# Designing a nanobody against ribosomal protein bS20

The starting design is a nanobody that sits against helices of bS20, a protein of the bacterial small ribosomal subunit. Every structure and ranking here is computed, and none has been measured.

Target: MAHHKSAIKRLKTNEKSRVRNHSAKSRCRTLEKNLRAAVQSGKKNEAETQLQVVQKALDQARSHGILKAETVSRKKGRLMKLVNQLTA

Starting design: QVQLQESGGGLVQAGGSLRLSCAASERISDDYVMGWFRQGPGKEREFAAAITGIEDITYYADSVKGRFTISRDNDKNTVYLQMNSLKPDDTAVYYCAASRRILYFRRGLEGNIDYWGQGTQVTVSS

Folding the sequences together gives this model.
Amino acid sequence: MAHHKSAIKRLKTNEKSRVRNHSAKSRCRTLEKNLRAAVQSGKKNEAETQLQVVQKALDQARSHGILKAETVSRKKGRLMKLVNQLTA
Amino acid sequence: QVQLQESGGGLVQAGGSLRLSCAASERISDDYVMGWFRQGPGKEREFAAAITGIEDITYYADSVKGRFTISRDNDKNTVYLQMNSLKPDDTAVYYCAASRRILYFRRGLEGNIDYWGQGTQVTVSS
């Protein structure tokens, strides 16, 4: 009985972690899309604001082990360059 | 130094299409925005289209929007301008350009453009 309840609890915890990780990656992709849209529209202030939001989300995903540090570093570098081509 | 070479210009009837190419002598950094200016007879040179090196974000002058499409090859050495539904007013020398900022294209700040091609003539007859 305790063995069975413990196995059920582990399955629920693993599923919760899987959904959370998928949701965090999906949020990063959505925020990147919003940043690209701001750059496309030429809205300088919106692009700078969205860059900060994307950077924070990517850093959080890295710190939680959801995205690799190398992936986060590359994405941040490319997105910063994109915004600089618009604003700087 | 990077050299830009345009090709694909020529004579075309109104309503027709042309595809311009701009080849760079070497790979251009992702830091560069590439694009096209044009200068019609007796007119000042004006912005036509630009594409970013990162994410291929495109920009167009209102006068060509919907008719022109700018694109870039996978190696980032060549930029294309597909010109459809051409009008006599599109007659111009088309110049390929590269700069670090989108603003230099959109505001026509020609003095801040880092690299220019020599130009290719497009003539649209009625």

Numbering runs sequentially along each chain, with no antibody scheme. The binder's CDR1 forms salt bridges with target Arg78 and Lys81, CDR2 reaches from Arg36 and Gln40 across to Leu82, and CDR3 meets the C-terminal end around Gln85. Each mutant is made from and compared with the best design so far, called the template.

## Mutant 1

Problem: Binder Asp30 and Asp31 pair with target Arg78 and Lys81, while binder Arg106 grazes Gly42 and Leu86. What does Asp30Ser/Asp31Arg/Arg106Leu do?

Solution: It ranks about the same, so the template stays. Both salt bridges disappear, but binder Gly53 and Ile54 gain backbone hydrogen bonds to target Gln85, which may compensate.

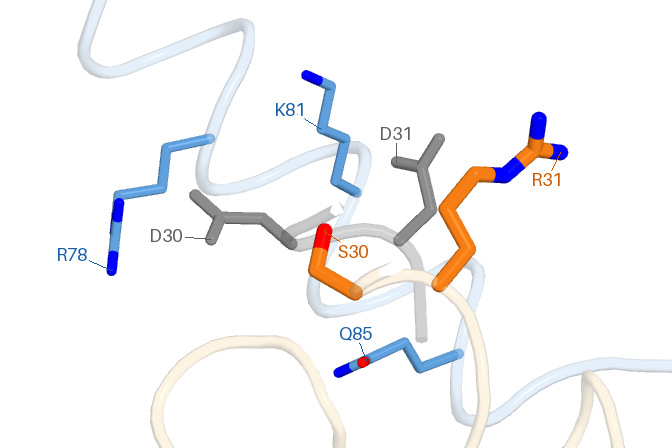
Asp30Ser and Asp31Arg near target Arg78, Lys81 and Gln85, with old side chains gray, new ones orange and target residues blue. Only one of the repeated predictions is pictured each time, with dashes for its possible hydrogen bonds; the text goes by what most predictions agree on, which may be fewer bonds.

## Mutant 2

Problem: In CDR2, Glu55 forms a salt bridge with target Arg36 and rests against Leu82. How does Glu55Leu fare?

Solution: It ranks far better and becomes the template. Leu55 packs against target Leu79 and Leu82, and the binder backbone at 55 and 56 hydrogen-bonds to Arg36. This greasy patch probably suits a nonpolar side chain better than a carboxylate, which is costly to strip of water.

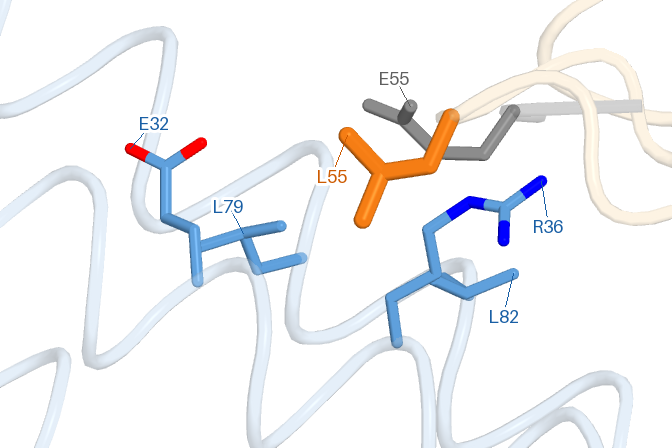
Glu55Leu beside target Glu32, Arg36, Leu79 and Leu82.

## Mutant 3

Problem: Binder Asp30 pairs with target Arg78, Tyr32 brushes Gln85, and Ile57 lies against Arg36, Val39, Gln40 and Leu82. What follows from Asp30Gln/Tyr32His/Ile57Thr?

Solution: The mutant ranks far worse and has no reliable placement. Threonine may be too small and polar for the site of Ile57, though the edits cannot be separated here.

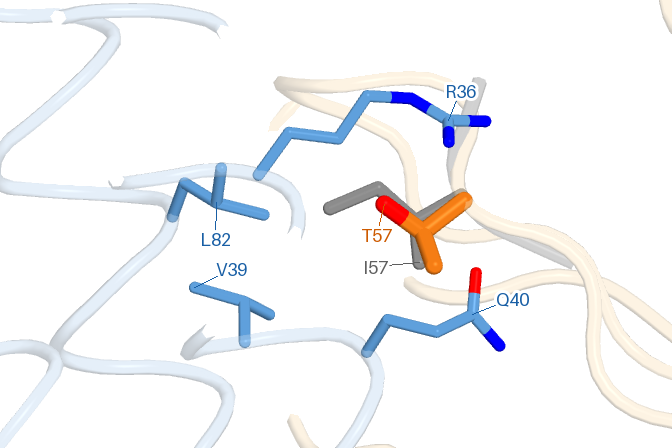
Ile57Thr laid onto the template's pose, with target Arg36, Val39, Gln40 and Leu82.

## Mutant 4

Problem: Binder Ile54 contacts target Arg78, Lys81 and Leu82, the Asp56 backbone bonds to Arg36, and Leu103 has no steady partner. Where does Ile54Leu/Asp56Tyr/Leu103Arg rank?

Solution: It ranks worse. The nanobody docks differently, with Leu54 against target Lys56 and Ala57, and Tyr56 against Arg27. Reshaping CDR2 may spoil the original fit, but no edit is isolated.

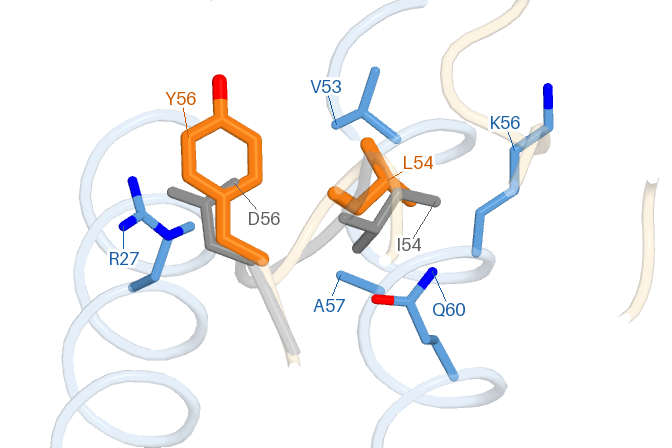
Ile54Leu and Asp56Tyr near target Arg27, Val53, Lys56, Ala57 and Gln60, with the old binder laid onto the new pose.

## Mutant 5

Problem: In the template, CDR3's Arg101 only skims target Gln85 and Thr87. Does Arg101Lys matter?

Solution: The ranking holds level, and arginine stays. Lys101 hydrogen-bonds to target Asn84 and Thr87, while binder Leu55 loses touch with Leu79. Either long, positive side chain seems acceptable here.

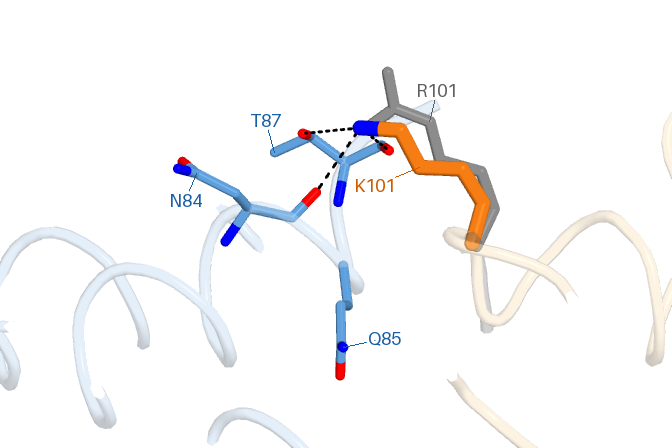
Arg101Lys with target Asn84, Gln85 and Thr87.

## Mutant 6

Problem: Binder Ile57 nestles among target Arg36, Val39, Gln40 and Leu82. What happens with Ile57Met?

Solution: This edit alone ranks far worse, leaving the docking uncertain. Methionine is also nonpolar, so the site probably needs isoleucine's compact, branched shape as well.

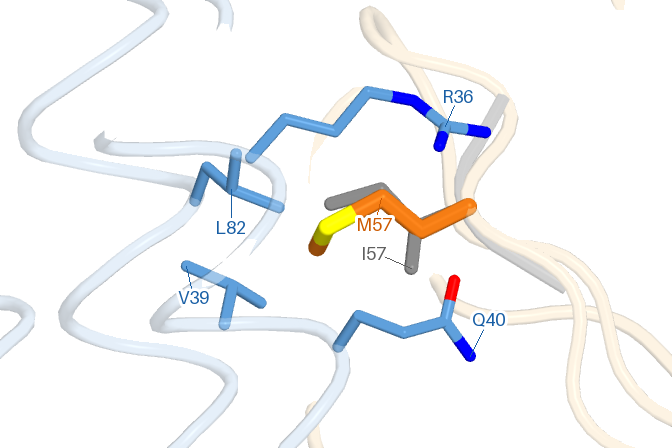
Ile57Met laid onto the template's pose, with target Arg36, Val39, Gln40 and Leu82.

## Mutant 7

Problem: Binder Leu55 covers target Leu79 and Leu82. How does the larger ring of Leu55Trp compare?

Solution: Tryptophan ranks worse. It keeps those contacts and also packs against target Glu32, Leu35 and Arg36, but binder Asp56 loses its backbone bond to Arg36. The ring may crowd the loop despite touching more surface.

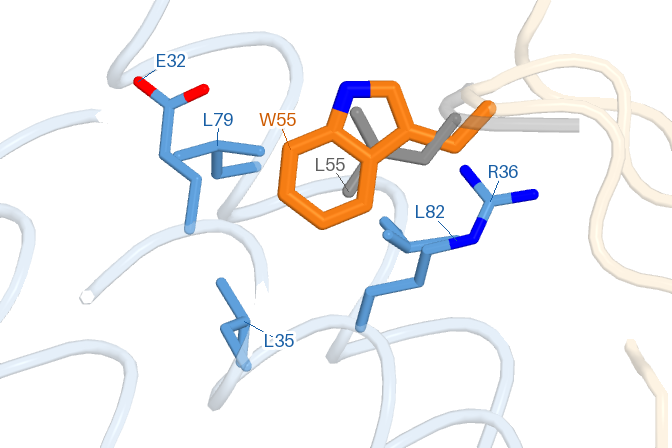
Leu55Trp among target Glu32, Leu35, Arg36, Leu79 and Leu82.

## Mutant 8

Problem: Binder Tyr32 and Arg100 lightly touch target Gln85, and Leu55 sits on Leu79 and Leu82. What comes of Tyr32Gln/Leu55Tyr/Arg100His?

Solution: The combination ranks far worse, with no dependable pose. An aromatic ring at 55 may again fit poorly, although the other edits could contribute.

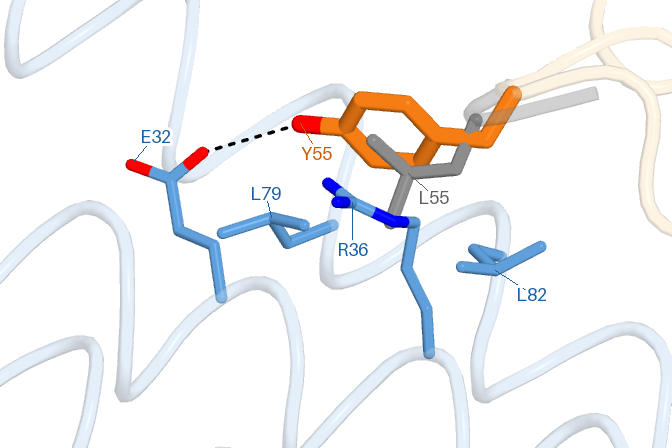
Leu55Tyr with target Glu32, Arg36, Leu79 and Leu82.

## Mutant 9

Problem: Arg100, in CDR3, makes only glancing contact with target Gln85. What is the effect of Arg100Leu?

Solution: The mutant ranks worse. The Leu100 backbone gains a hydrogen bond to Gln85 as binder Asp30 loses its own. That exchange does not clearly explain the drop.

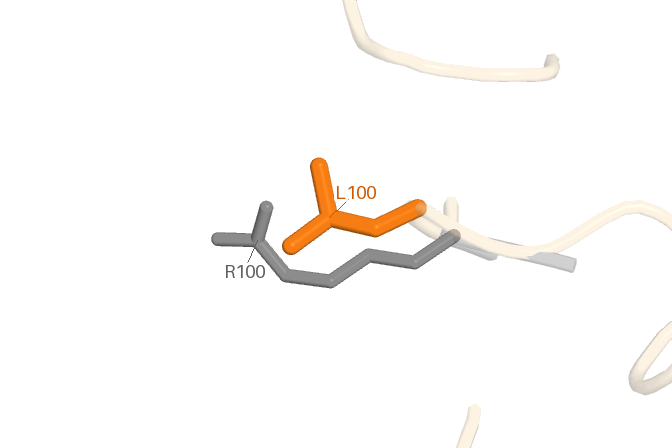
Arg100Leu, with no target residue close enough to draw.

## Mutant 10

Problem: Binder Arg101 lies loosely beside target Gln85 and Thr87. How does Arg101Leu do?

Solution: Leucine ranks far worse, and no trustworthy pose emerges. Since lysine is tolerated, positive charge or hydrogen bonding near the target's C-terminus may matter more than arginine's faint contacts suggest.

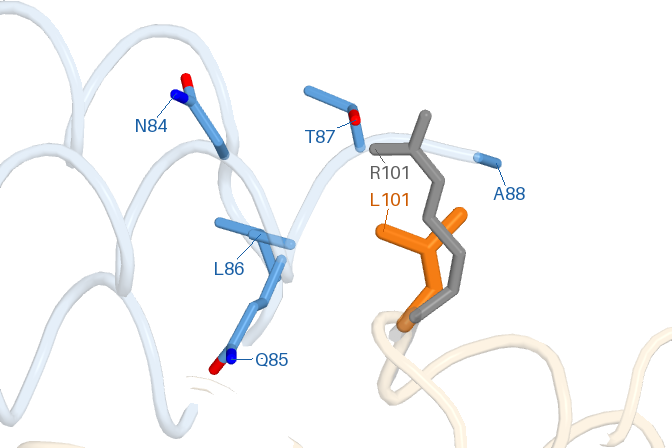
Arg101Leu laid onto the template's pose, with target Asn84 through Ala88.

## Mutant 11

Problem: Binder Asp31 pairs with target Lys81, Tyr32 grazes Gln85, and Ile57 occupies the site between Val39 and Leu82. What about Asp31Leu/Tyr32Val/Ile57Lys?

Solution: It ranks far worse, without a convincing placement. Lys57 would bring positive charge into a largely nonpolar site beside target Arg36, a plausible cause that this combination cannot confirm.

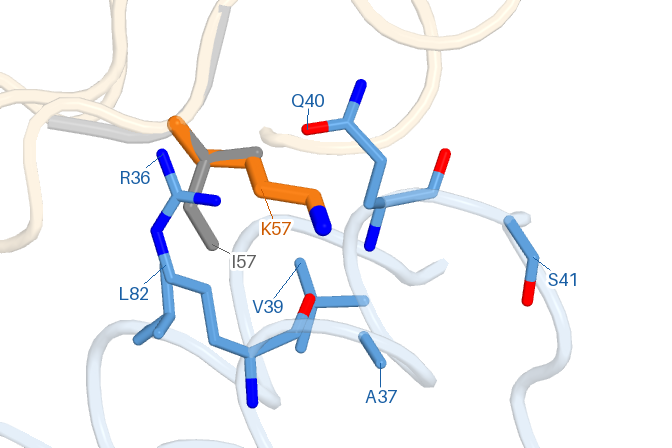
Ile57Lys laid onto the template's pose, with target Arg36, Ala37, Val39, Gln40, Ser41 and Leu82.

## Mutant 12

Problem: Binder Asp30 has a salt bridge to target Arg78 and a backbone bond to Gln85. What does Asp30Gln do alone?

Solution: It ranks worse. Gln30 hydrogen-bonds to Arg78 and packs against it, but binder Leu55 loses target Leu79 and binder Asp56 loses Arg36. The longer side chain may nudge CDR2 out of place.

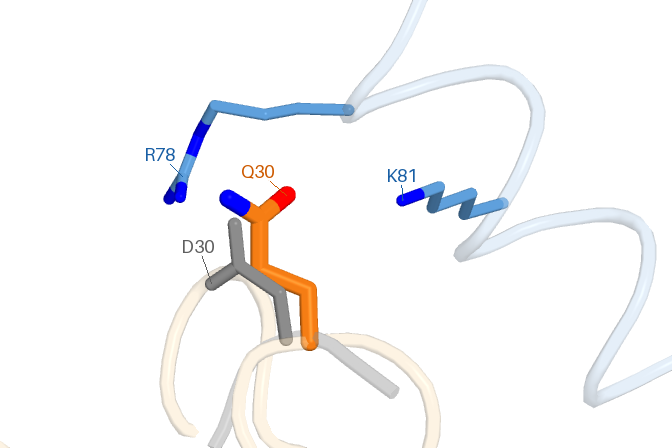
Asp30Gln near target Arg78 and Lys81.

## Mutant 13

Problem: Binder Ile54 leans on target Arg78, Lys81 and Leu82. How does Ile54Val, one carbon smaller, compare?

Solution: Valine ranks worse. It no longer reaches Lys81, and the bond from binder Asp56 to target Arg36 goes, despite new contacts from binder Asp31 and Arg101. Isoleucine's extra carbon probably helps cover the nonpolar stems of the target's basic side chains.

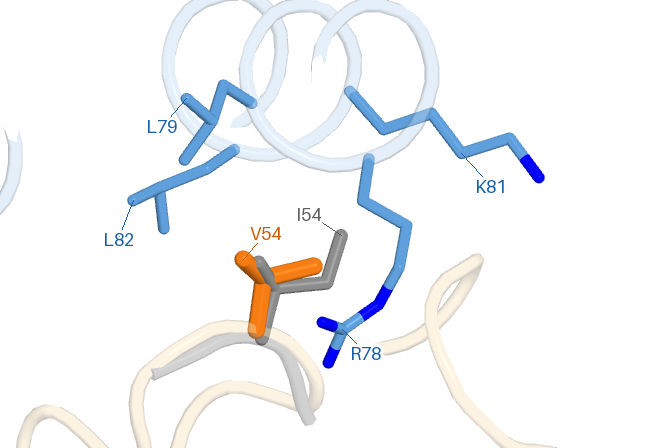
Ile54Val with target Arg78, Leu79, Lys81 and Leu82.

## Mutant 14

Problem: Binder Ile57 touches target Val39 and Leu82 as well as Arg36 and Gln40. Where does Ile57Asn land?

Solution: The mutant ranks far worse, and its position on the target is unresolved. A polar amide is likely a poor partner for valine and leucine, and it also changes the shape that methionine fails to replace.

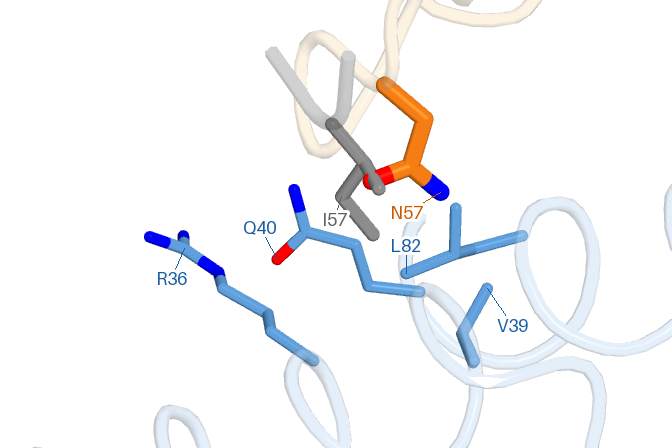
Ile57Asn laid onto the template's pose, with target Arg36, Val39, Gln40 and Leu82.

## Mutant 15

Problem: Tyr59, in CDR2, hydrogen-bonds to the backbone of target Val39 and rests on Gln40. What does Tyr59Trp change?

Solution: It ranks far better and takes over as the template. Trp59 packs against both residues and hydrogen-bonds to the Gln40 backbone. The broader ring probably covers this helix end more fully while still supplying a donor.

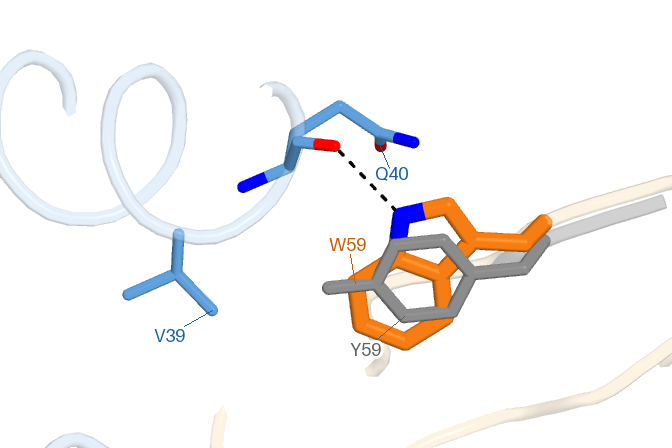
Tyr59Trp beside target Val39 and Gln40.

## Mutant 16

Problem: Binder Tyr32 brushes target Gln85, Arg106 skims Gln40 through Gly42, and Glu110 has no steady contact. How does Tyr32Phe/Arg106Pro/Glu110Pro fare?

Solution: The mutant ranks better, and all its edits enter the template. Phe32 still only brushes Gln85 and neither proline holds a contact, but binder Leu103 now packs against target Leu86. The prolines may stiffen CDR3 helpfully, though no single edit can take the credit.

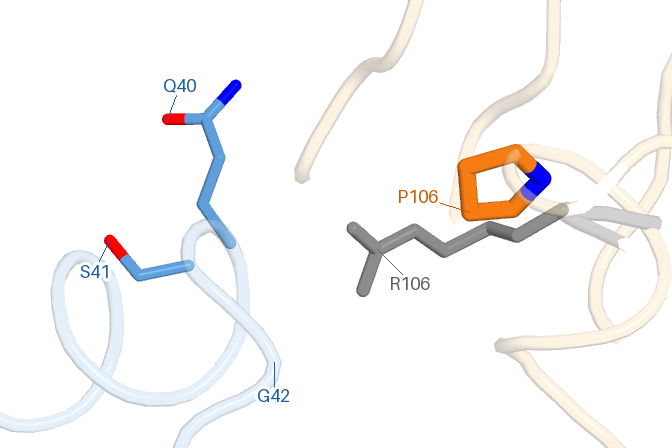
Arg106Pro near target Gln40, Ser41 and Gly42.

## Mutant 17

Problem: Binder Asp30 still pairs with target Arg78. What does Asp30Ser do on its own?

Solution: The ranking is essentially unchanged, so aspartate stays. Ser30 hydrogen-bonds to target Lys81 and keeps the backbone bond to Gln85. Given the glutamine result, a short polar side chain seems to matter more than the charge.

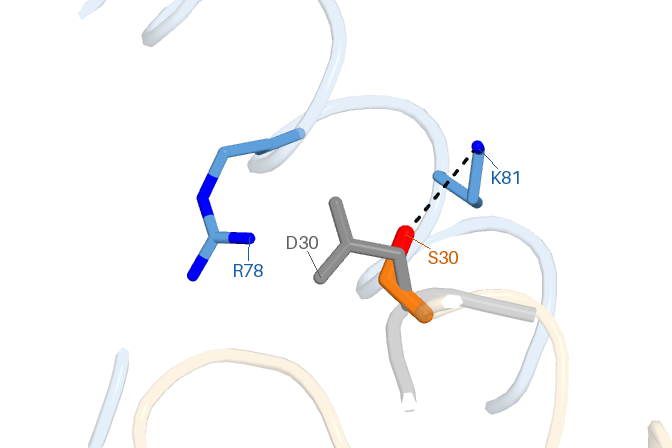
Asp30Ser near target Arg78 and Lys81.

## The final design

The best design is mutant 16, which carries Tyr32Phe/Glu55Leu/Tyr59Trp/Arg106Pro/Glu110Pro. It ranks far better than the start, and its interface is predicted with confidence.

Final design: QVQLQESGGGLVQAGGSLRLSCAASERISDDFVMGWFRQGPGKEREFAAAITGILDITWYADSVKGRFTISRDNDKNTVYLQMNSLKPDDTAVYYCAASRRILYFPRGLPGNIDYWGQGTQVTVSS

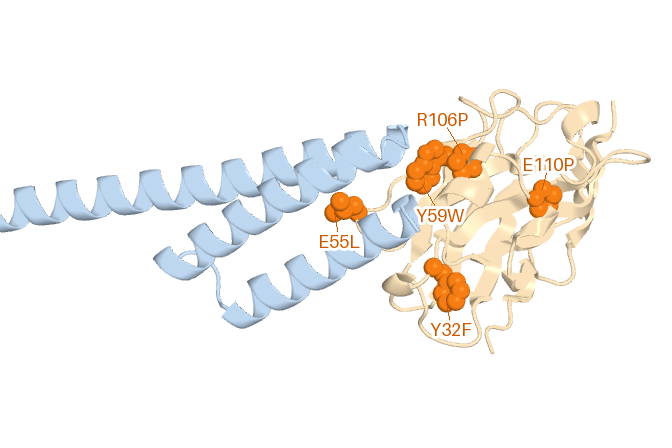
The final complex, with the target pale blue, the binder pale orange and side chains that differ from the start as orange spheres.

## What this target wants

The predictions favor a closely fitted, nonpolar CDR2 around target Leu82. That means isoleucine at binder positions 54 and 57, leucine at 55 against target Leu79, and tryptophan at 59 over target Val39 and Gln40. Position 57 looks especially strict, since even methionine ranks far worse.

Around that core, they favor a short polar residue at binder 30, arginine at 100, and arginine or lysine at 101. Binder Ile102 and Leu103 meet target Leu86 in the final model, and Phe32 with prolines at 106 and 110 is favored as a set. The CDR1 salt bridges appear replaceable.

The predictions argue against charge or a bulky ring at binder 55, shrinking 54, replacing 57, glutamine at 30, and leucine at 100 or 101.